A phenylalanine on a helix, near a loop of proline, valine and leucine, marks this site on a bacterial response regulator. The binder is a nanobody.

Target sequence: MKRVLMIDDEKEFCMVVKQNLEMKGDYRVDIATDGKSGIAAALHHKPDLILLDIIMPGMGGFDVLRELKNKRETTSIPVIMLTAVGSEEAKEKALGLYDEDYVVKPVLLSDLDAKIRTVLSRRF

Starting nanobody: QLQLVESGGGLVQAGGSMRLSCAASGTISSSYVGWHRQAPGKQRELVAKIASYLIFQDDSVKGRFTISRDNTKNTVYLQMNSLKVEDTAVYYCAAESFPPGGPTYWGQGTQVTVSS

The predicted pose of the binder on its target:
């Protein structure tokens, strides 16, 4: 069973993703609805993977990603960035600055699951 | 109570396209909203549904049908391309409350007929 931390301020989306990813028993999904609580949850739970929304009030996803990469305890945790737009700017920043994977919302559950599996397989 | 009104159905030739609309009277941001279809002699089956930014769809329509939501108009759309005769059915808009346990609200249905 793999632990996934989802950091996204949209509580409905978090609950829908958690419920559906957990359905087959391959994942446990924890939720944080802001950047600071997300970083704290990453330190506490030490998840196998983080789903991180880019656009959040206050501390945005790239700020969270920078903090995670700067901490020894979390720097090795793979991150998939979630974007509400397919903008070339957001994609280029995720890939160019941080070499992170991304997923564009709205997303098919099967595509999200496949991306998670691909990213986790790179570590093992 | 959420009310759902479908529009956009009709007759179309195989290979053609059609867009269904489902207008909701009420808040859909907390609900799965989507489309089920019932072909003659068959049970009603899920085609596609959307909740927030997460989509489900049946494998038989993957690559051909696209569900989308316009929150400013409180409307869910089903774009149907490359239609096949077996897509002929009554298409129902349906909504599920969160947490999901199956549809609790149904529209009246719109007929989609695909002729060869």
């Amino acid at each position: 069973m793999k632990r996934v931390l989802m950091i996204d301020d949209e509580k409905e989306f978090c609950m829908v993703v958690k419920q559906n990813l957990e359905m087959k028993g391959d994942y446990r999904v924890d939720i944080a609805t802001d950047g600071k609580s997300g970083i704290a949850a990453a330190l506490h739970h030490k998840p196998d993977l983080i789903l991180l929304d880019i656009i959040m009030p206050g501390m945005g996803g790239f700020d969270v990603l920078r903090e995670l990469k700067n901490k020894r305890e979390t720097t090795s945790i793979p991150v998939i960035m979630l974007t509400a737009v397919g903008s070339e700017e957001a994609k280029e920043k995720a890939l160019g600055l941080y070499d992170e994977d991304y997923v564009v919302k709205p997303v098919l559950l099967s595509d999200l699951d496949a991306k998670i599996r691909t990213v986790l397989s790179r570590r093992f | 109570q959420l009310q759902l009104v479908e529009s956009g159905g009709g007759l179309v030739q195989a290979g053609g396209s059609m867009r269904l609309s489902c207008a909701a009277s009420g808040t859909i941001s907390s609900s799965y909203v989507g489309w089920h279809r019932q072909a003659p002699g068959k049970q009603r089956e899920l085609v596609a549904k959307i909740a927030s930014y997460l989509i489900f769809q049946d494998d038989s329509v993957k690559g051909r049908f696209t569900i989308s939501r316009d929150n400013t108009k409180n409307t869910v759309y089903l774009q149907m391309n490359s239609l096949k005769v077996e897509d002929t059915a009554v298409y129902y808009c349906a909504a599920e409350s969160f947490p999901p346990g199956g549809p609790t609200y149904w529209g009246q249905g719109t007929q989609v007929t695909v002729s060869s």

Every structure and outcome here is computed, and none is measured. Numbering runs sequentially along each chain and follows no antibody scheme.

At the start, the nanobody's CDR2 lies along the target loop, with Y53 and I55 forming backbone hydrogen bonds to it. Binder S52 and Y53 meet the phenylalanine, F13, while Y32 in CDR1 and F98 in CDR3 reach further along the helix. Each design is made from the best design so far.

For Y53M+Q57F, we'd expect weaker binding than the starting design's. Binder Y53 originally hydrogen-bonds to target E10 and rests against F13, K105 and P106, while binder Q57 touches target L108. The variant cannot be placed reliably, so neither substitution can be singled out.

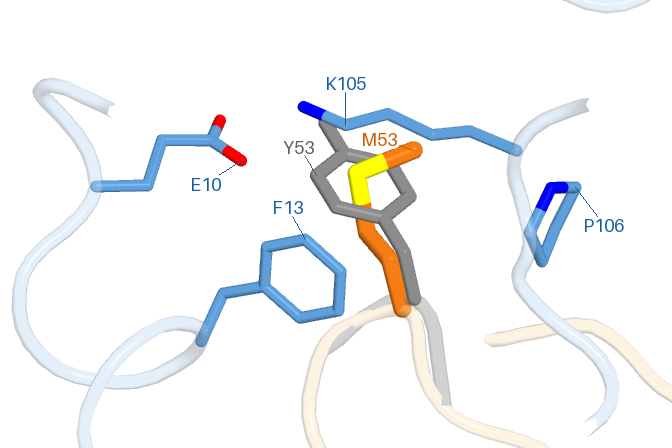
Y53M, with the old side chain in gray, the new one in orange, and target E10, F13, K105 and P106 in blue. Here and below, any dashes link polar atoms that lie close in one sampled model; some don't hold up in repeat predictions, and the text doesn't count them.

Y32W+Y53G leaves predicted binding about where it is. Binder position 32 trades a hydrogen bond to target N20 for contact with V16, and G53 keeps only the backbone bond to target V107. The tryptophan may offset the lost ring at 53, but the pair is not carried forward.

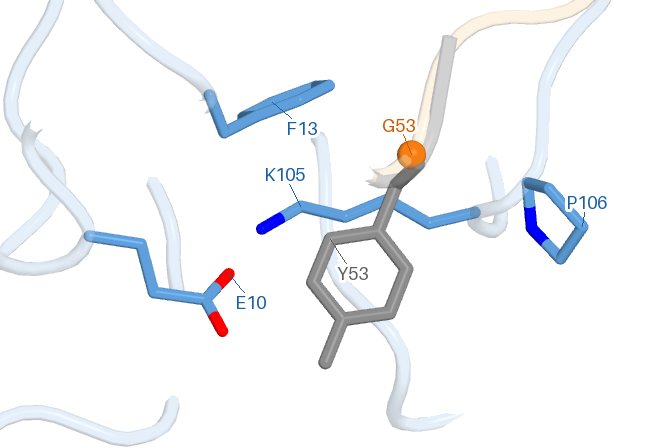
Y53G beside target E10, F13, K105 and P106.

With L54D+F56R, the binder likely ranks far below the starting design. Binder L54 normally nestles against target V16, V17, N20 and L109, and binder F56 also covers L109. No dependable pose emerges, plausibly because charged side chains are costly to bury on this largely hydrophobic patch.

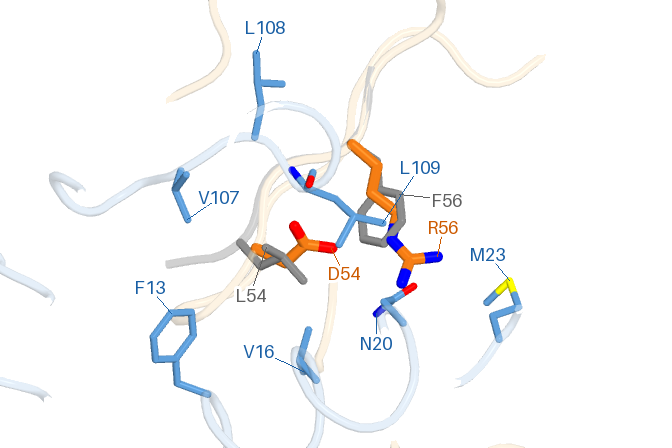
L54D+F56R overlaid on the earlier pose, near target V16, N20 and L109.

S30G+F98N improves predicted binding and becomes the best design so far. Binder S30 only grazes target E12, whereas G30 hydrogen-bonds to it through the backbone. Binder N98 gives up the phenylalanine's contact with target V16 and hydrogen-bonds to Q19. Either new bond could contribute, but they arrive together.

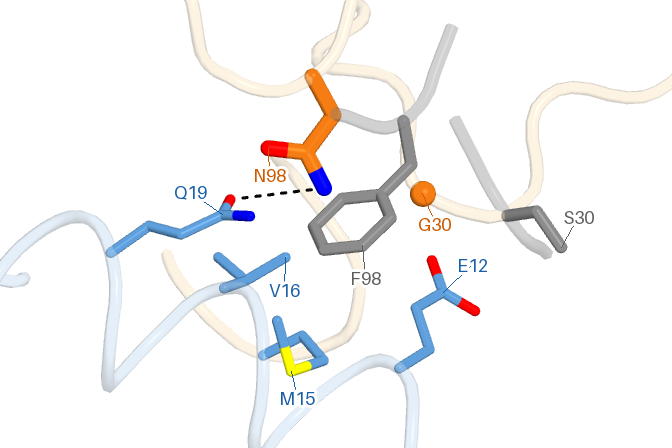
S30G+F98N with target E12, V16 and Q19.

For L54Y+I55W, we'd expect far weaker binding than the best design so far offers. Binder L54 sits between the target helix and L109, and binder I55 lies against target P106 and L108 while its backbone pairs with V107 and L109. The variant has no trustworthy placement. Larger rings may crowd this closely fitted stretch.

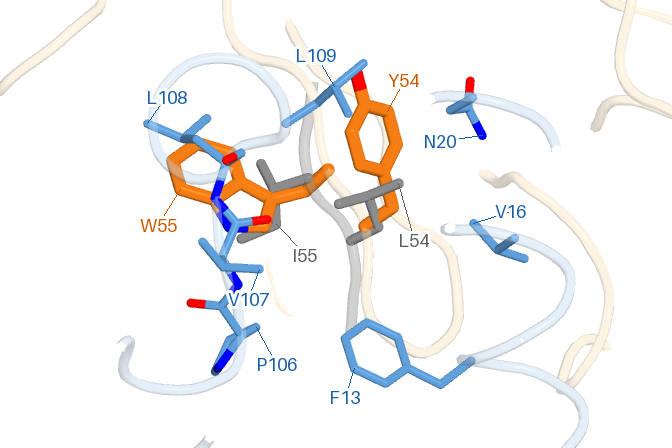
L54Y+I55W overlaid on the earlier pose, near target V16, N20, P106, L108 and L109.

F56I pushes predicted binding sharply upward and is carried forward. The phenylalanine touches target N20 and L109, while isoleucine touches only L109. Binder L54 gains contact with target V17, although binder S29 loses a hydrogen bond to target E12. The smaller hydrophobic side chain may let CDR2 settle more snugly.

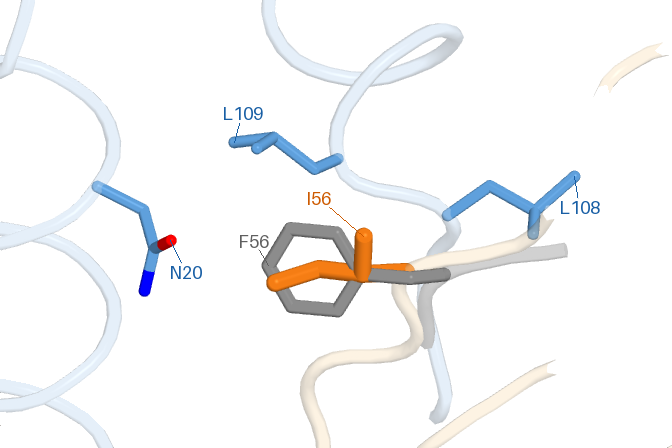
F56I beside target N20, L108 and L109.

With Y53G alone, the binder likely ranks far below the best design so far. The backbone bond to target V107 survives, but the contacts with E10, F13, K105 and P106 vanish, and binder S29 regaining its bond to target E12 does not make up for them. The earlier tolerance of glycine may depend on W32 or on other differences in that design.

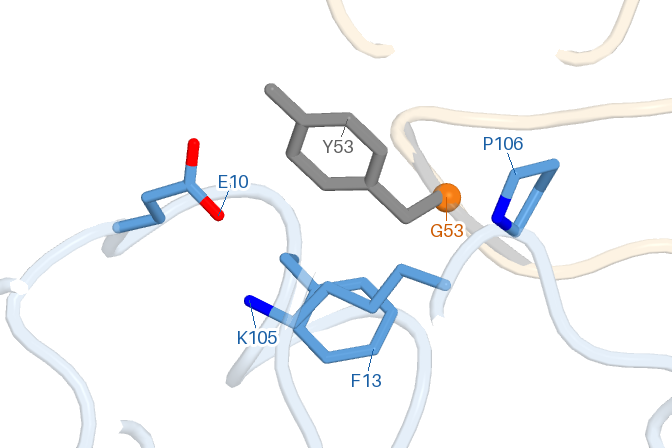
Y53G with target E10, F13, K105 and P106.

S29R+L54Y greatly reduces predicted binding. Binder S29 has only a glancing contact with target E12, whereas binder L54 fits among target V16, V17, N20 and L109. No reliable pose is found. An oversized tyrosine is a reasonable suspect, since both designs containing L54Y fare badly, but it is never tested alone.

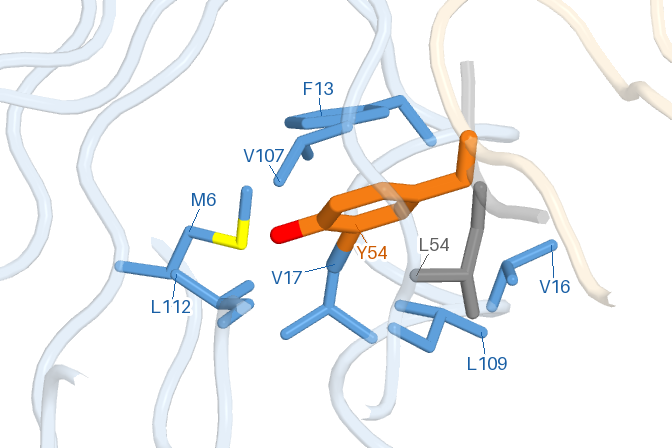
L54Y among target F13, V16, V17, V107 and L109.

For S31Y, we'd expect stronger binding, and it joins the best design so far. Binder S31 has no consistent contact with the target, and the tyrosine merely brushes target E12. The contacts do not explain the gain.

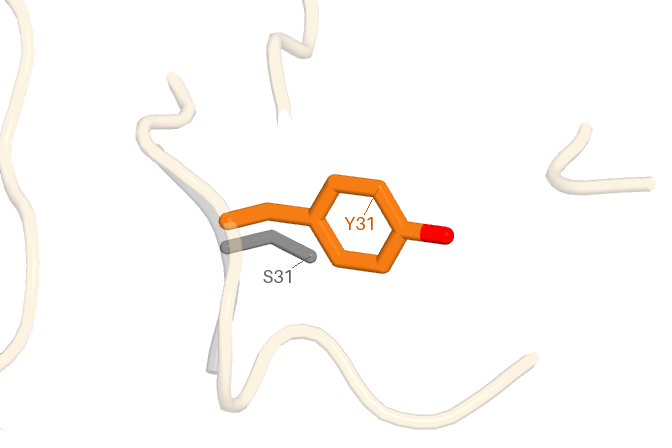
S31Y, with no target residue close enough to be drawn.

Y32F+I56V pushes predicted binding downward. Binder Y32 now rests on target V16 and hydrogen-bonds to Q19 and N20. Phenylalanine touches V16 and N20 but lacks the hydroxyl for those bonds. At binder position 56, valine still meets target L109. The missing hydroxyl is a likely cost, though the shorter valine may share the blame.

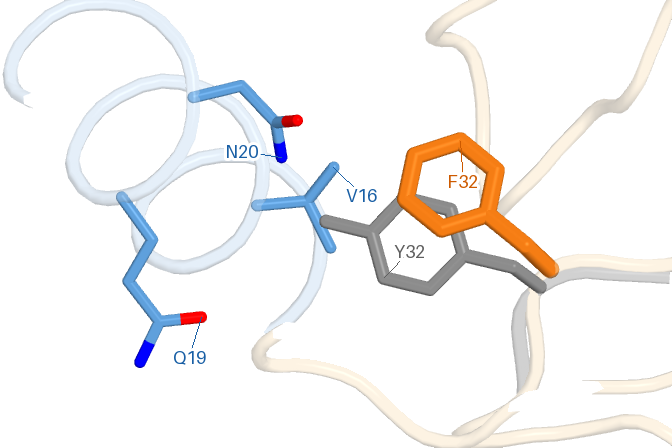
Y32F beside target V16, Q19 and N20.

With Y32Q, the binder likely ranks below the best design so far. Glutamine scarcely reaches target Q19 and keeps neither the V16 contact nor the hydrogen bonds. Binder G30 also loses its bond to target E12, and binder Y53 its contact with target P106. Polarity alone seems unable to replace the ring.

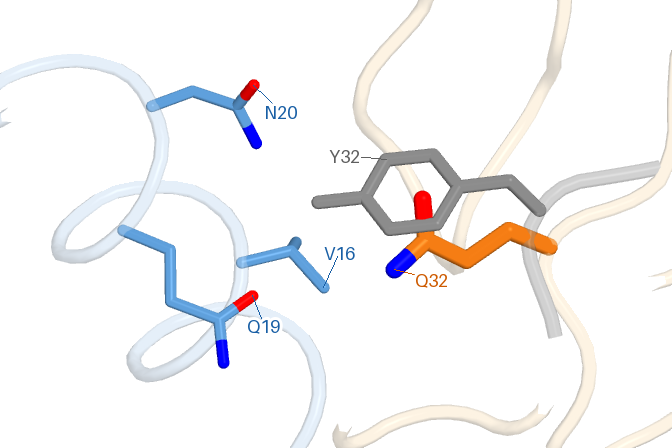
Y32Q with target V16, Q19 and N20.

Y53I+I56N reduces predicted binding by a large margin. It removes the ring lying against target E10, F13, K105 and P106, and puts a polar amide where isoleucine covers target L109. Either could disturb the fit, but the modelled complex is too uncertain to tell.

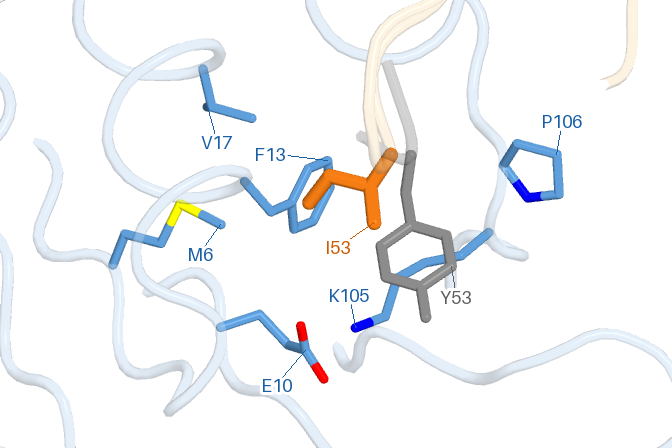
Y53I overlaid on the earlier pose, near target E10, F13, K105 and P106.

For Y31G+Y32V, we'd expect far weaker binding. Binder position 31 skims target E12 either way, but V32 loses the tyrosine's hold on target V16, Q19 and N20. Binder G30 and Y53 again let go of target E12 and P106, respectively. The contacts point toward position 32, although the favorable Y31 is removed too.

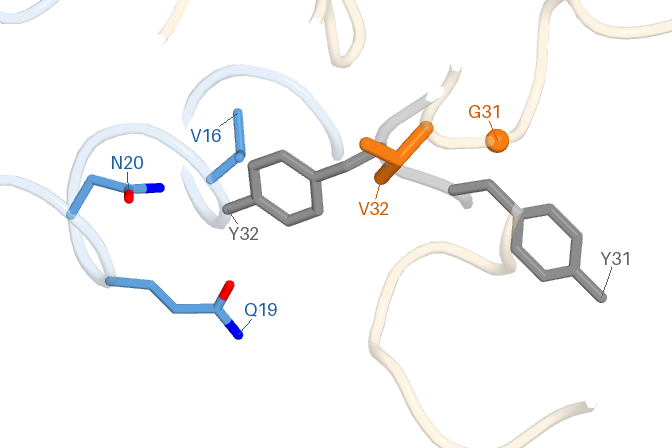
Y31G+Y32V near target V16, Q19 and N20.

Y53Q moves predicted binding essentially nowhere and is not kept. Glutamine preserves the contacts with target F13, K105 and P106 and the backbone bond to V107, and it hydrogen-bonds to E10. Binder L54 also picks up target V107. An aromatic ring thus appears optional at position 53.

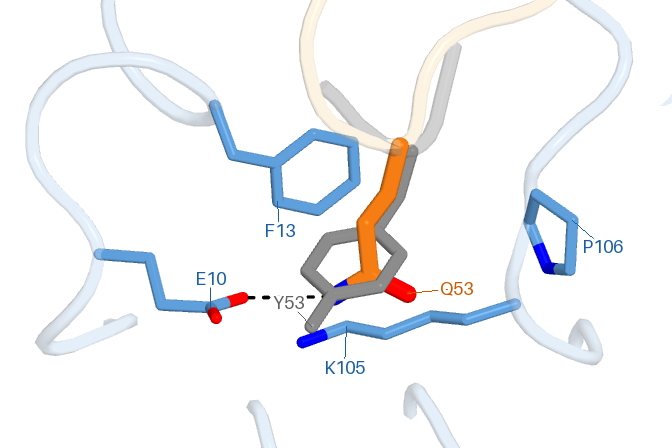
Y53Q beside target E10, F13, K105 and P106.

With Y53V, the binder likely ranks far below the best design so far. As with glutamine, the contacts with target F13, K105, P106 and V107 remain, and binder L54 gains V107. Valine, however, does not reach target E10. That loss, or branching so close to the backbone, may account for the difference.

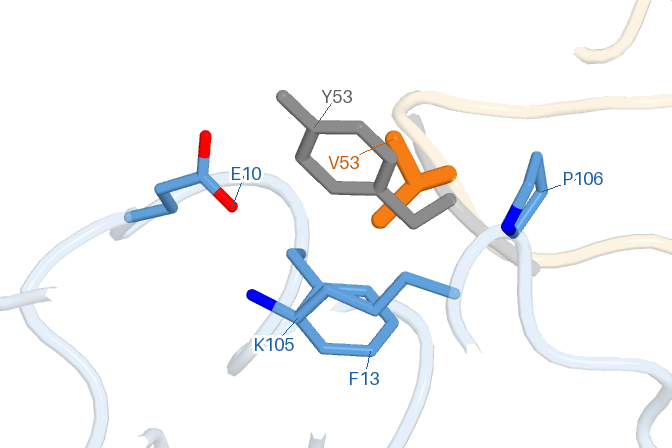
Y53V with target E10, F13, K105 and P106.

S52M does essentially nothing to predicted binding, so the serine stays. Methionine adds target E10 to the existing contacts with E12 and F13. Binder Y53 gains a hydrogen bond to E10, but binder L54 loses target V17, and these changes may cancel.

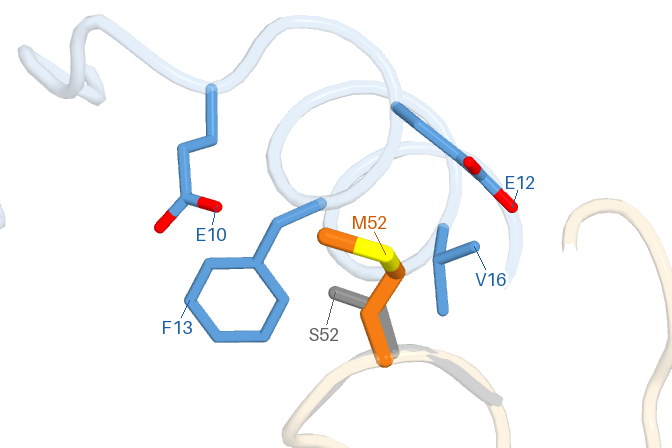
S52M beside target E10, E12, F13 and V16.

The best design overall carries S30G+S31Y+F56I+F98N. It is predicted to bind far better than the start, and its interface is modelled with confidence.

Final nanobody: QLQLVESGGGLVQAGGSMRLSCAASGTISGYYVGWHRQAPGKQRELVAKIASYLIIQDDSVKGRFTISRDNTKNTVYLQMNSLKVEDTAVYYCAAESNPPGGPTYWGQGTQVTVSS

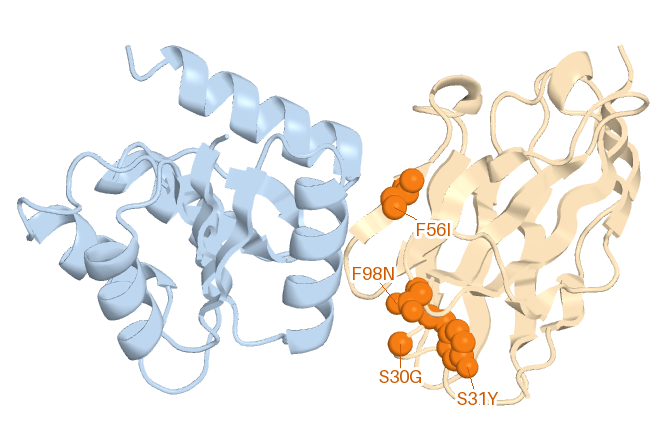
The final complex, with the target in pale blue, the binder in pale orange, and side chains that differ from the start as orange spheres.

The predictions favor a binder whose CDR2 backbone pairs with target V107 and L109, supported by medium-sized hydrophobic side chains. Binder L54 fits among target V16, V17 and L109, and binder I55 covers target P106 and L108. At position 56, isoleucine suits target L109 much better than phenylalanine does. Position 53 favors a long side chain with a polar tip, tyrosine or glutamine, that lies along target F13 and reaches E10.

Along the target helix, the predictions favor tyrosine at binder position 32, with a ring for target V16 and a hydroxyl for Q19 and N20. Binder G30 and N98 help as a pair, and Y31 helps for reasons that remain unclear. Binder P99 and P100 touch target Q19 and M23, and binder K62 forms a salt bridge with target D111, but their contributions are untested.

In the improved designs, the predictions argue against glycine or valine at 53 and against giving up the tyrosine at 32. Charged, polar or bulkier replacements across 54 to 56 also look best avoided, though that evidence comes entirely from paired substitutions.